The target is RusA, a crossover junction endodeoxyribonuclease from Bacillota, and the chain shown may be one domain of it. Enzymes of this family cut Holliday junctions, the four-way DNA intermediates of recombination. The binder is a minibinder of 94 residues. Computation, not experiment, is the source of every structure and every binding effect described here.

Target sequence: MKCIGTSEEEYNTVRQKKRATLVIYRTLSGLNEYTKACRSNKFVGAKMKKTTEDIITWHIMQQKLGHFEGKIKLAFRWYEPNRKRDLDNICFAKKFILDALVSSGTIEADSWRCVVGFTDNFFVDNDNPRIEVDIYEQ

Starting design: VKDAFKSFKDASNLIFLLREIAESVKKKGEKGTLKSFKKTVAKFLKKNGLEKYIPEADKMIDEAFPKAGKDESAFYLAFYDLIRFLLKLMMASQ

Folding the sequences together gives this model.
Amino acid sequence: MKCIGTSEEEYNTVRQKKRATLVIYRTLSGLNEYTKACRSNKFVGAKMKKTTEDIITWHIMQQKLGHFEGKIKLAFRWYEPNRKRDLDNICFAKKFILDALVSSGTIEADSWRCVVGFTDNFFVDNDNPRIEVDIYEQ
Amino acid sequence: VKDAFKSFKDASNLIFLLREIAESVKKKGEKGTLKSFKKTVAKFLKKNGLEKYIPEADKMIDEAFPKAGKDESAFYLAFYDLIRFLLKLMMASQ
């Protein structure tokens, strides 16, 4: 099957069909923490990644997210406890979330053939830091 | 399912708290810090009906803490093993 890039029409069609919301409580390690772990020892970085994916998988299973076979879009809402972390450091954790969605069998792949787009929006919620992921399916 | 969300929030809070404690421990494994760490994990296990696993969690903590301040990589490997152990218990109890 040939990999095909996202068209504007394809993106807009998927956006209209929200199927689920995944809620991950608290925050995830960002780019800075991941790079530090990897520079320290490749096994530390790998175990950090796997542990983070296990945390996310646990959220997926308990929320009974289901299974998505078609093309999807994701809307990420990052609720940080404060403004201390830079936005690109925060949303790096999207890599762990996508990998967990694939490895848990929730989505088929995180490549262009399955994930046709995503958005990131950032908020402060000191009382209830969390990550919300809306999943839209075509 | 509300009960599942309470358990998840508790587990996520525990993992976050343990990361904060782990950062404070890496200079040296002080006895007060070790006791606080074990108490935190034991409280979590009791709250979730998993108190029979406290001795194994204590053993894993005892294996990790002597590495703090001496071998940072080995400490974090043991620490991540503890986190994954706790997650497996939560998943199995569901």
């Amino acid at each position: 099957m040939k990999c095909i890039g996202t068209s504007e029409e394809e993106y807009n069609t998927v956006r209209q069909k929200k199927r689920a919301t995944l809620v991950i409580y608290r925050t995830l390690s960002g780019l800075n923490e991941y790079t530090k772990a990897c520079r320290s020892n490749k096994f530390v970085g790998a175990k950090m990644k796997k542990t983070t994916e296990d945390i996310i998988t646990w959220h997926i299973m308990q929320q009974k997210l289901g299974h998505f076979e078609g093309k999807i879009k994701l809307a990420f809402r990052w609720y940080e406890p404060n403004r201390k972390r830079d936005l690109d450091n925060i949303c790096f954790a999207k890599k762990f979330i996508l990998d967990a969605l694939v490895s848990s069998g929730t989505i088929e792949a995180d490549s262009w053939r399955c994930v046709v787009g995503f958005t990131d929006n950032f908020f402060v919620d000191n009382d209830n830091p969390r990550i919300e992921v809306d999943i839209y399916e075509q | 399912v509300k009960d599942a969300f309470k358990s998840f929030k508790d587990a996520s809070n525990l993992i976050f708290l343990l990361r904060e404690i782990a950062e404070s421990v890496k200079k040296k494994g002080e006895k007060g810090t070790l006791k606080s760490f074990k108490k935190t994990v034991a409280k979590f296990l009791k709250k979730n009906g998993l108190e029979k696993y406290i001795p194994e969690a204590d053993k894993m903590i005892d294996e990790a803490f002597p590495k703090a301040g001496k071998d940072e990589s080995a400490f974090y490997l043991a620490f991540y093993d503890l986190i994954r152990f706790l997650l497996k218990l939560m998943m199995a109890s569901q």

The site on the target is built mostly from helices, with a strand and loop beside them. W58 is its broad aromatic centre, with Y25, F43, V44, I55 and M61 adding further nonpolar surface. Around these lie positive charges, R26, K47 and K50, and the negative charge of D54. The starting binder meets this surface with two helices. From helix 1, F8 reaches Y25, W58, H59 and Q62, while F16 rests against R26. From helix 4, L77, Y80, L87, M90 and M91 cover the nonpolar patches, D81 forms a salt bridge with K47, and R84 forms one with D54.

Trial 1 made the mutation G29→Q in a binder loop. Predicted affinity was about the same, and the starting design remained the running best. Neither the original glycine nor the new glutamine had a steady contact with the target. Elsewhere, the binder's D81 lost its packing against target K47, without a visible cost in the prediction.

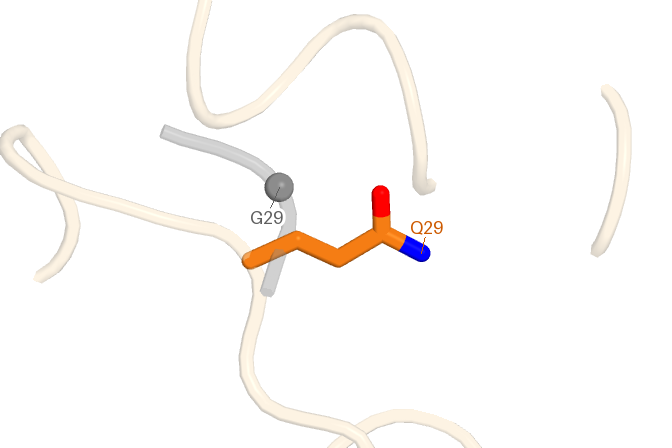
Close-up of G29→Q, with the old side chain in gray and the new one in orange; target residues would be blue, but none is close enough to be drawn. Dashes in these pictures mark polar contacts in a single prediction; the discussion ignores those that don't recur across predictions.

Trial 2 turned to helix 4 of the binder with D81→Y. The variant was predicted to bind far more weakly, so the running best was kept. D81 had lain against target K47 and paired with it in a salt bridge. Tyrosine carries no negative charge to replace that pairing, which probably contributed to the loss. The model could not place this variant with confidence, so its new contacts are unknown.

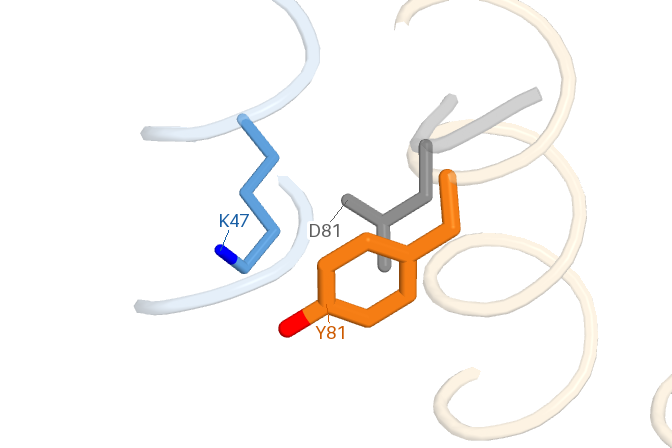
Close-up of D81→Y beside target residue K47.

Trial 3 tested E72→K, also on helix 4. Predicted affinity decreased greatly, and the mutation was not carried forward. E72 had only a marginal contact with target K36. The mutation put a positive charge where a negative one had faced a lysine, so repulsion is a plausible reason. Again the predicted placement was too uncertain to show what the new side chain did.

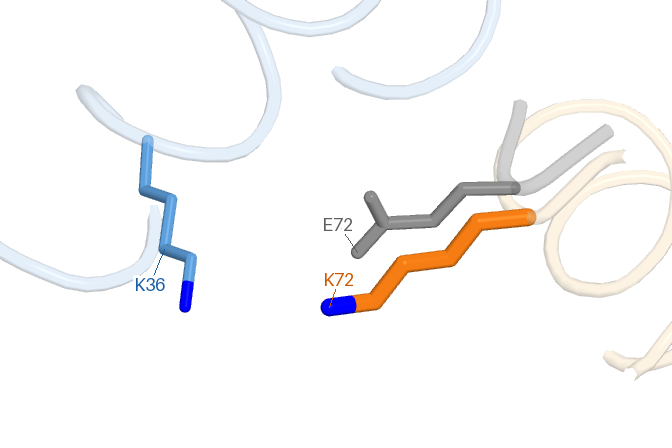
Close-up of E72→K beside target residue K36.

In trial 4 the mutation was M91→E, near the end of helix 4. It was predicted to bind far more weakly, and the running best stood. M91 had packed against W58 and M61 of the target, both nonpolar neighbours. A charged glutamate is likely to be a poor match for that greasy surface, although no reliable placement was obtained for the variant.

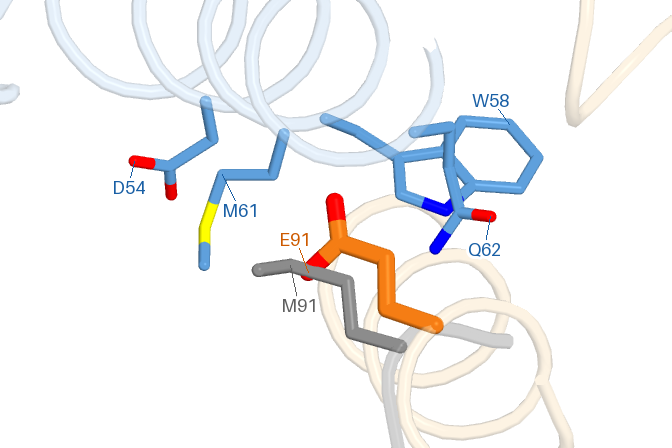
Close-up of M91→E, with the variant laid onto the earlier design's pose, near target residues D54, W58, M61 and Q62.

Trial 5 changed the binder's last residue, Q94→E. No real difference in predicted affinity followed, and the running best was unchanged. Q94 had made only slight contact with target Q62, and E94 made no steady contact at all. With so little interaction there to begin with, a small effect is unsurprising.

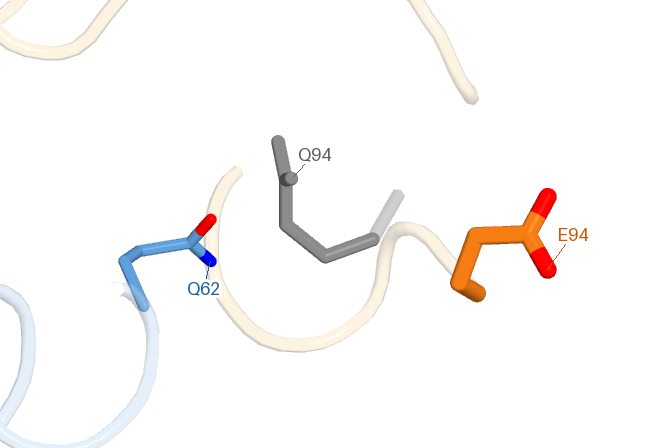
Close-up of Q94→E beside target residue Q62.

Trial 6 made S73→A, at the start of the contacting stretch of helix 4. The variant was predicted to bind about as tightly as the running best, which was retained. S73 had hydrogen-bonded to target S40 and packed against N41; A73 kept only light contact with S40, N41 and V44. The binder's Q94 gained packing against W58, which may have offset the lost hydrogen bond.

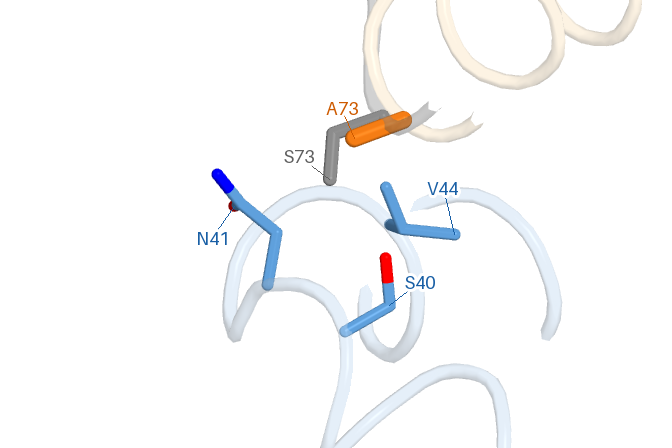
Close-up of S73→A beside target residues S40, N41 and V44.

Trial 7 replaced a large aromatic residue on helix 4 with a small polar one, Y80→T. Predicted affinity fell by a large margin, and Y80 stayed. This tyrosine had packed against K47, M48 and T51 of the target. Threonine is much smaller and probably cannot cover the same surface, though the variant's own position was not predicted confidently.

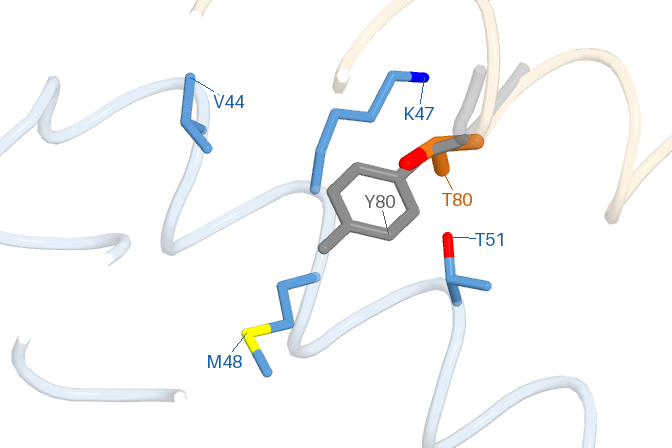
Close-up of Y80→T beside target residues V44, K47, M48 and T51.

Trial 8 introduced K26→F at the far end of helix 1. The prediction was essentially level with the running best, so nothing was carried forward. K26 had sat near target K36, a pairing of like charges, while F26 found no steady contact. Removing that mild repulsion may have been too small a change to matter. In the same model, the binder's R19 gained a hydrogen bond to T27 and D81 lost its packing against K47.

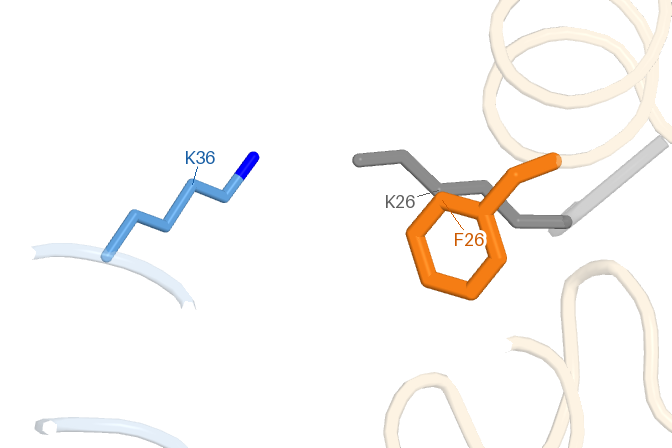
Close-up of K26→F beside target residue K36.

Trial 9 exchanged one nonpolar side chain for another on helix 1, F16→L. It was predicted to bind far more weakly, and F16 was kept. The phenylalanine had packed against target R26. Leucine is also nonpolar but lacks an aromatic ring, and the ring may be what suits the positively charged arginine. The model gave no dependable position for L16 to test this idea.

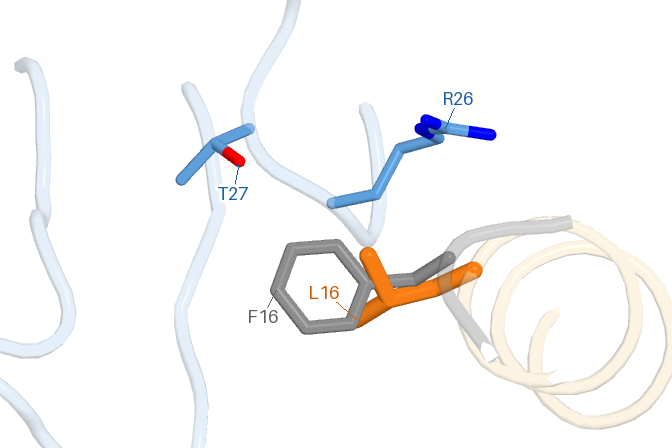
Close-up of F16→L beside target residues R26 and T27.

Trial 10 returned to position 80 with a larger aromatic residue, Y80→W. Predicted affinity dropped sharply here too, and the running best did not change. The tyrosine's neighbours were the same K47, M48 and T51 of the target. Since threonine and tryptophan both did badly, the space may suit a side chain of tyrosine's size, neither smaller nor bulkier. The tryptophan variant also lacked a trustworthy placement.

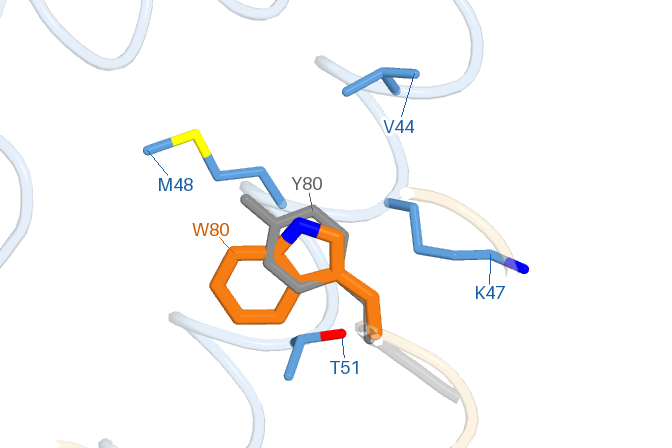
Close-up of Y80→W beside target residues V44, K47, M48 and T51.

Trial 11 kept the positive charge but changed its carrier, R84→K, on helix 4. The predicted outcome was much weaker binding, and the arginine was retained. R84 had packed against target K50 and T51 and formed a salt bridge with D54, despite the like charge of K50 nearby. Lysine has the same charge, so charge alone does not seem to be enough. With the variant's placement uncertain, the contacts cannot say more.

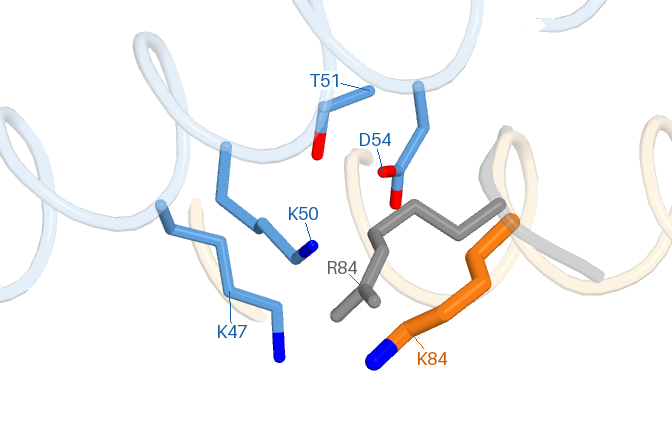
Close-up of R84→K beside target residues K47, K50, T51 and D54.

Trial 12 put methionine in place of tyrosine on helix 4, Y76→M. This variant was predicted to bind far more tightly, and it became the running best. The contacts do not explain the gain: both Y76 and M76 only grazed target V44, and the binder's N13 even lost its hydrogen bond to R26. The benefit may lie within the binder itself, but the listed contacts cannot show that.

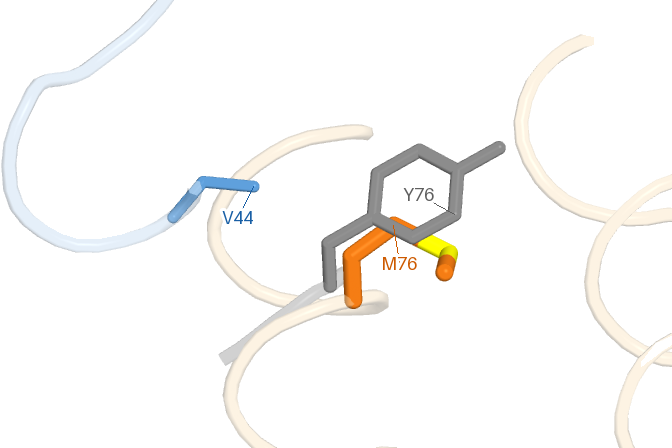
Close-up of Y76→M beside target residue V44.

Trial 13, built on the Y76→M design, made F16→E on helix 1. Predicted affinity decreased greatly, and the mutation was dropped. F16 had packed against target R26, whereas E16 only brushed it, even though their charges are opposite. Nearby, K9 lost its packing against Y25, and R19 lost a hydrogen bond to the backbone of T27 and came close to the like-charged R26. Losing the aromatic side chain seems to have cost more than the new charge returned.

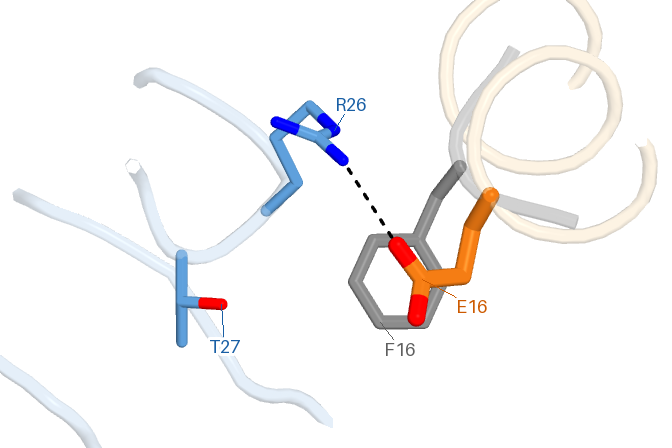
Close-up of F16→E beside target residues R26 and T27.

Trial 14 swapped two nonpolar side chains of equal size, I15→L, on helix 1. The variant was predicted to bind more tightly, a plain gain, and I15→L/Y76→M became the running best. I15 had packed against target I55; L15 packed against W58 instead. The different branching of leucine may let it meet the large aromatic surface of the tryptophan better.

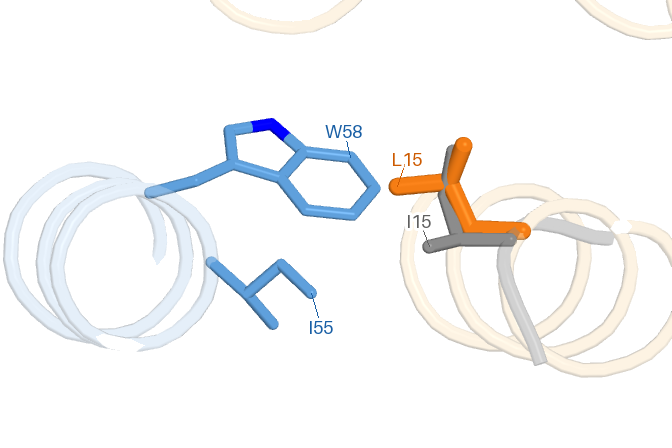
Close-up of I15→L beside target residues I55 and W58.

Trial 15 restored an aromatic ring at position 76 with M76→F. It was predicted to bind far more weakly, and M76 was kept. Like the methionine, F76 only skimmed target V44. The model gained packing of F8 against Q63 and hydrogen bonds from R19 to S29 and from S73 to S40, while S12 lost its packing against W58. These changes do not account for so large a drop, but an aromatic side chain appears unwelcome here.

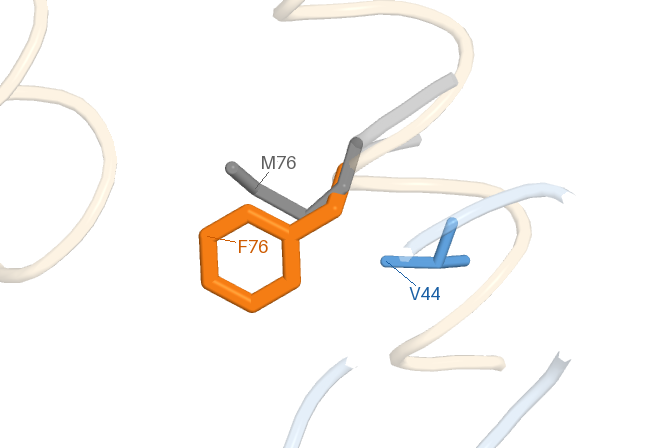
Close-up of M76→F beside target residue V44.

Trial 16 changed a charged residue on helix 1 to a nonpolar one, K9→I. Predicted affinity fell heavily, and the running best stood. K9 had packed against target Y25 and hydrogen-bonded to N128; I9 held no steady contact. The whole binder shifted, and F8 lost its packing against Y25, W58 and H59, while S73 gained a hydrogen bond to S40. Isoleucine cannot form the side-chain hydrogen bonds that lysine can, which may have helped to loosen this end.

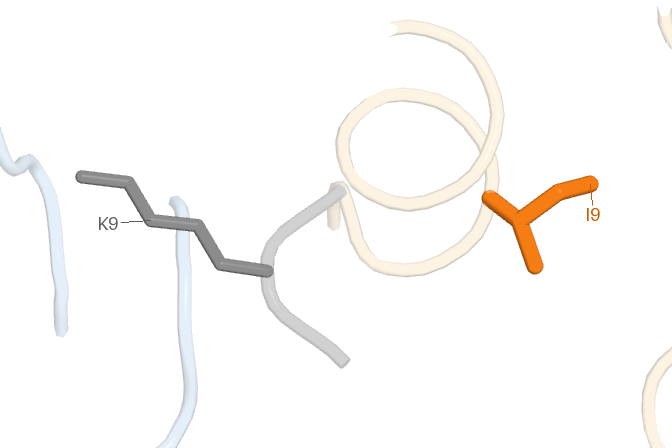
Close-up of K9→I, with the old binder laid onto the new pose; no target residue is close enough to be drawn.

Trial 17 reversed a charge on helix 1 with R19→E. The variant was predicted to bind far more weakly and was not carried forward. R19 had hydrogen-bonded to target T27, including its backbone. E19 formed a salt bridge with R26 instead, F5 gained packing against Y25, and S73 gained a hydrogen bond to S40. K9, however, lost its hydrogen bond to N128, and S12 its packing against W58. The new salt bridge apparently did not repay the lost contacts.

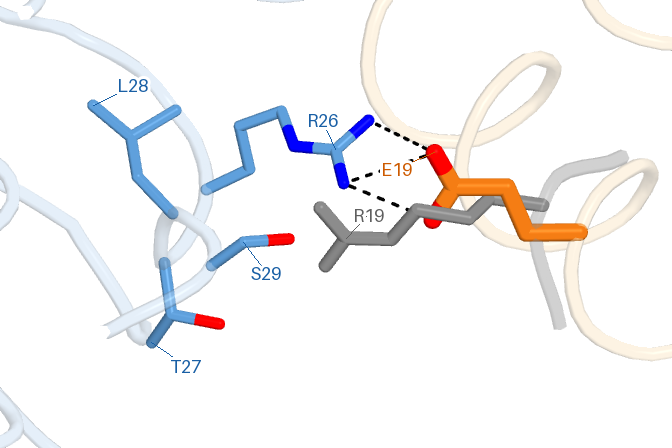
Close-up of R19→E beside target residues R26, T27, L28 and S29.

The overall best design is therefore the starting binder with I15→L/Y76→M, predicted to bind far more tightly than the start.

Final design: VKDAFKSFKDASNLLFLLREIAESVKKKGEKGTLKSFKKTVAKFLKKNGLEKYIPEADKMIDEAFPKAGKDESAFMLAFYDLIRFLLKLMMASQ

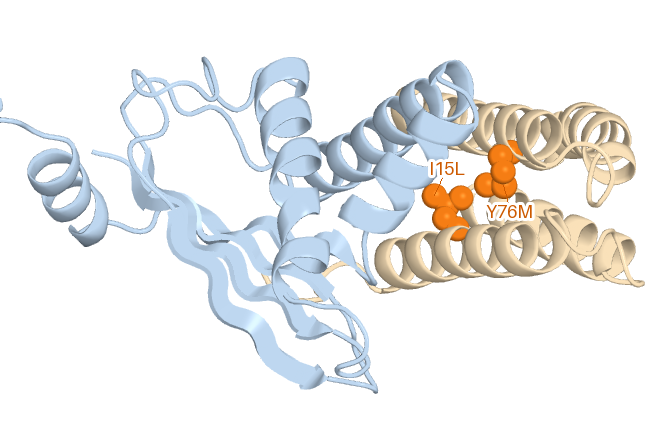
The whole final complex, with the target in pale blue, the binder in pale orange and the side chains that differ from the start as orange spheres.

The predictions favor a binder that covers W58 with nonpolar side chains from both helices. In the final model F8, A11, L15, L87, M90 and M91 all pack there. Leucine was preferred to isoleucine at 15, and glutamate was disfavored at 91. Beside R26, position 16 favors phenylalanine; neither leucine nor glutamate replaced it. Position 80, over K47, M48 and T51, favors tyrosine over both threonine and tryptophan.

Charged and polar positions look just as particular. Aspartate at 81 suits K47, and arginine at 84 suits D54 better than lysine does. Lysine at 9 and arginine at 19 are favored for their contacts with Y25, N128 and T27. A positive charge at 72, near K36, is best avoided. Position 76 favors methionine over tyrosine and phenylalanine, for reasons the contacts leave open. Positions 26, 29, 73 and 94 tolerated the single mutation tried at each, so they seem less critical, though other side chains there remain untested.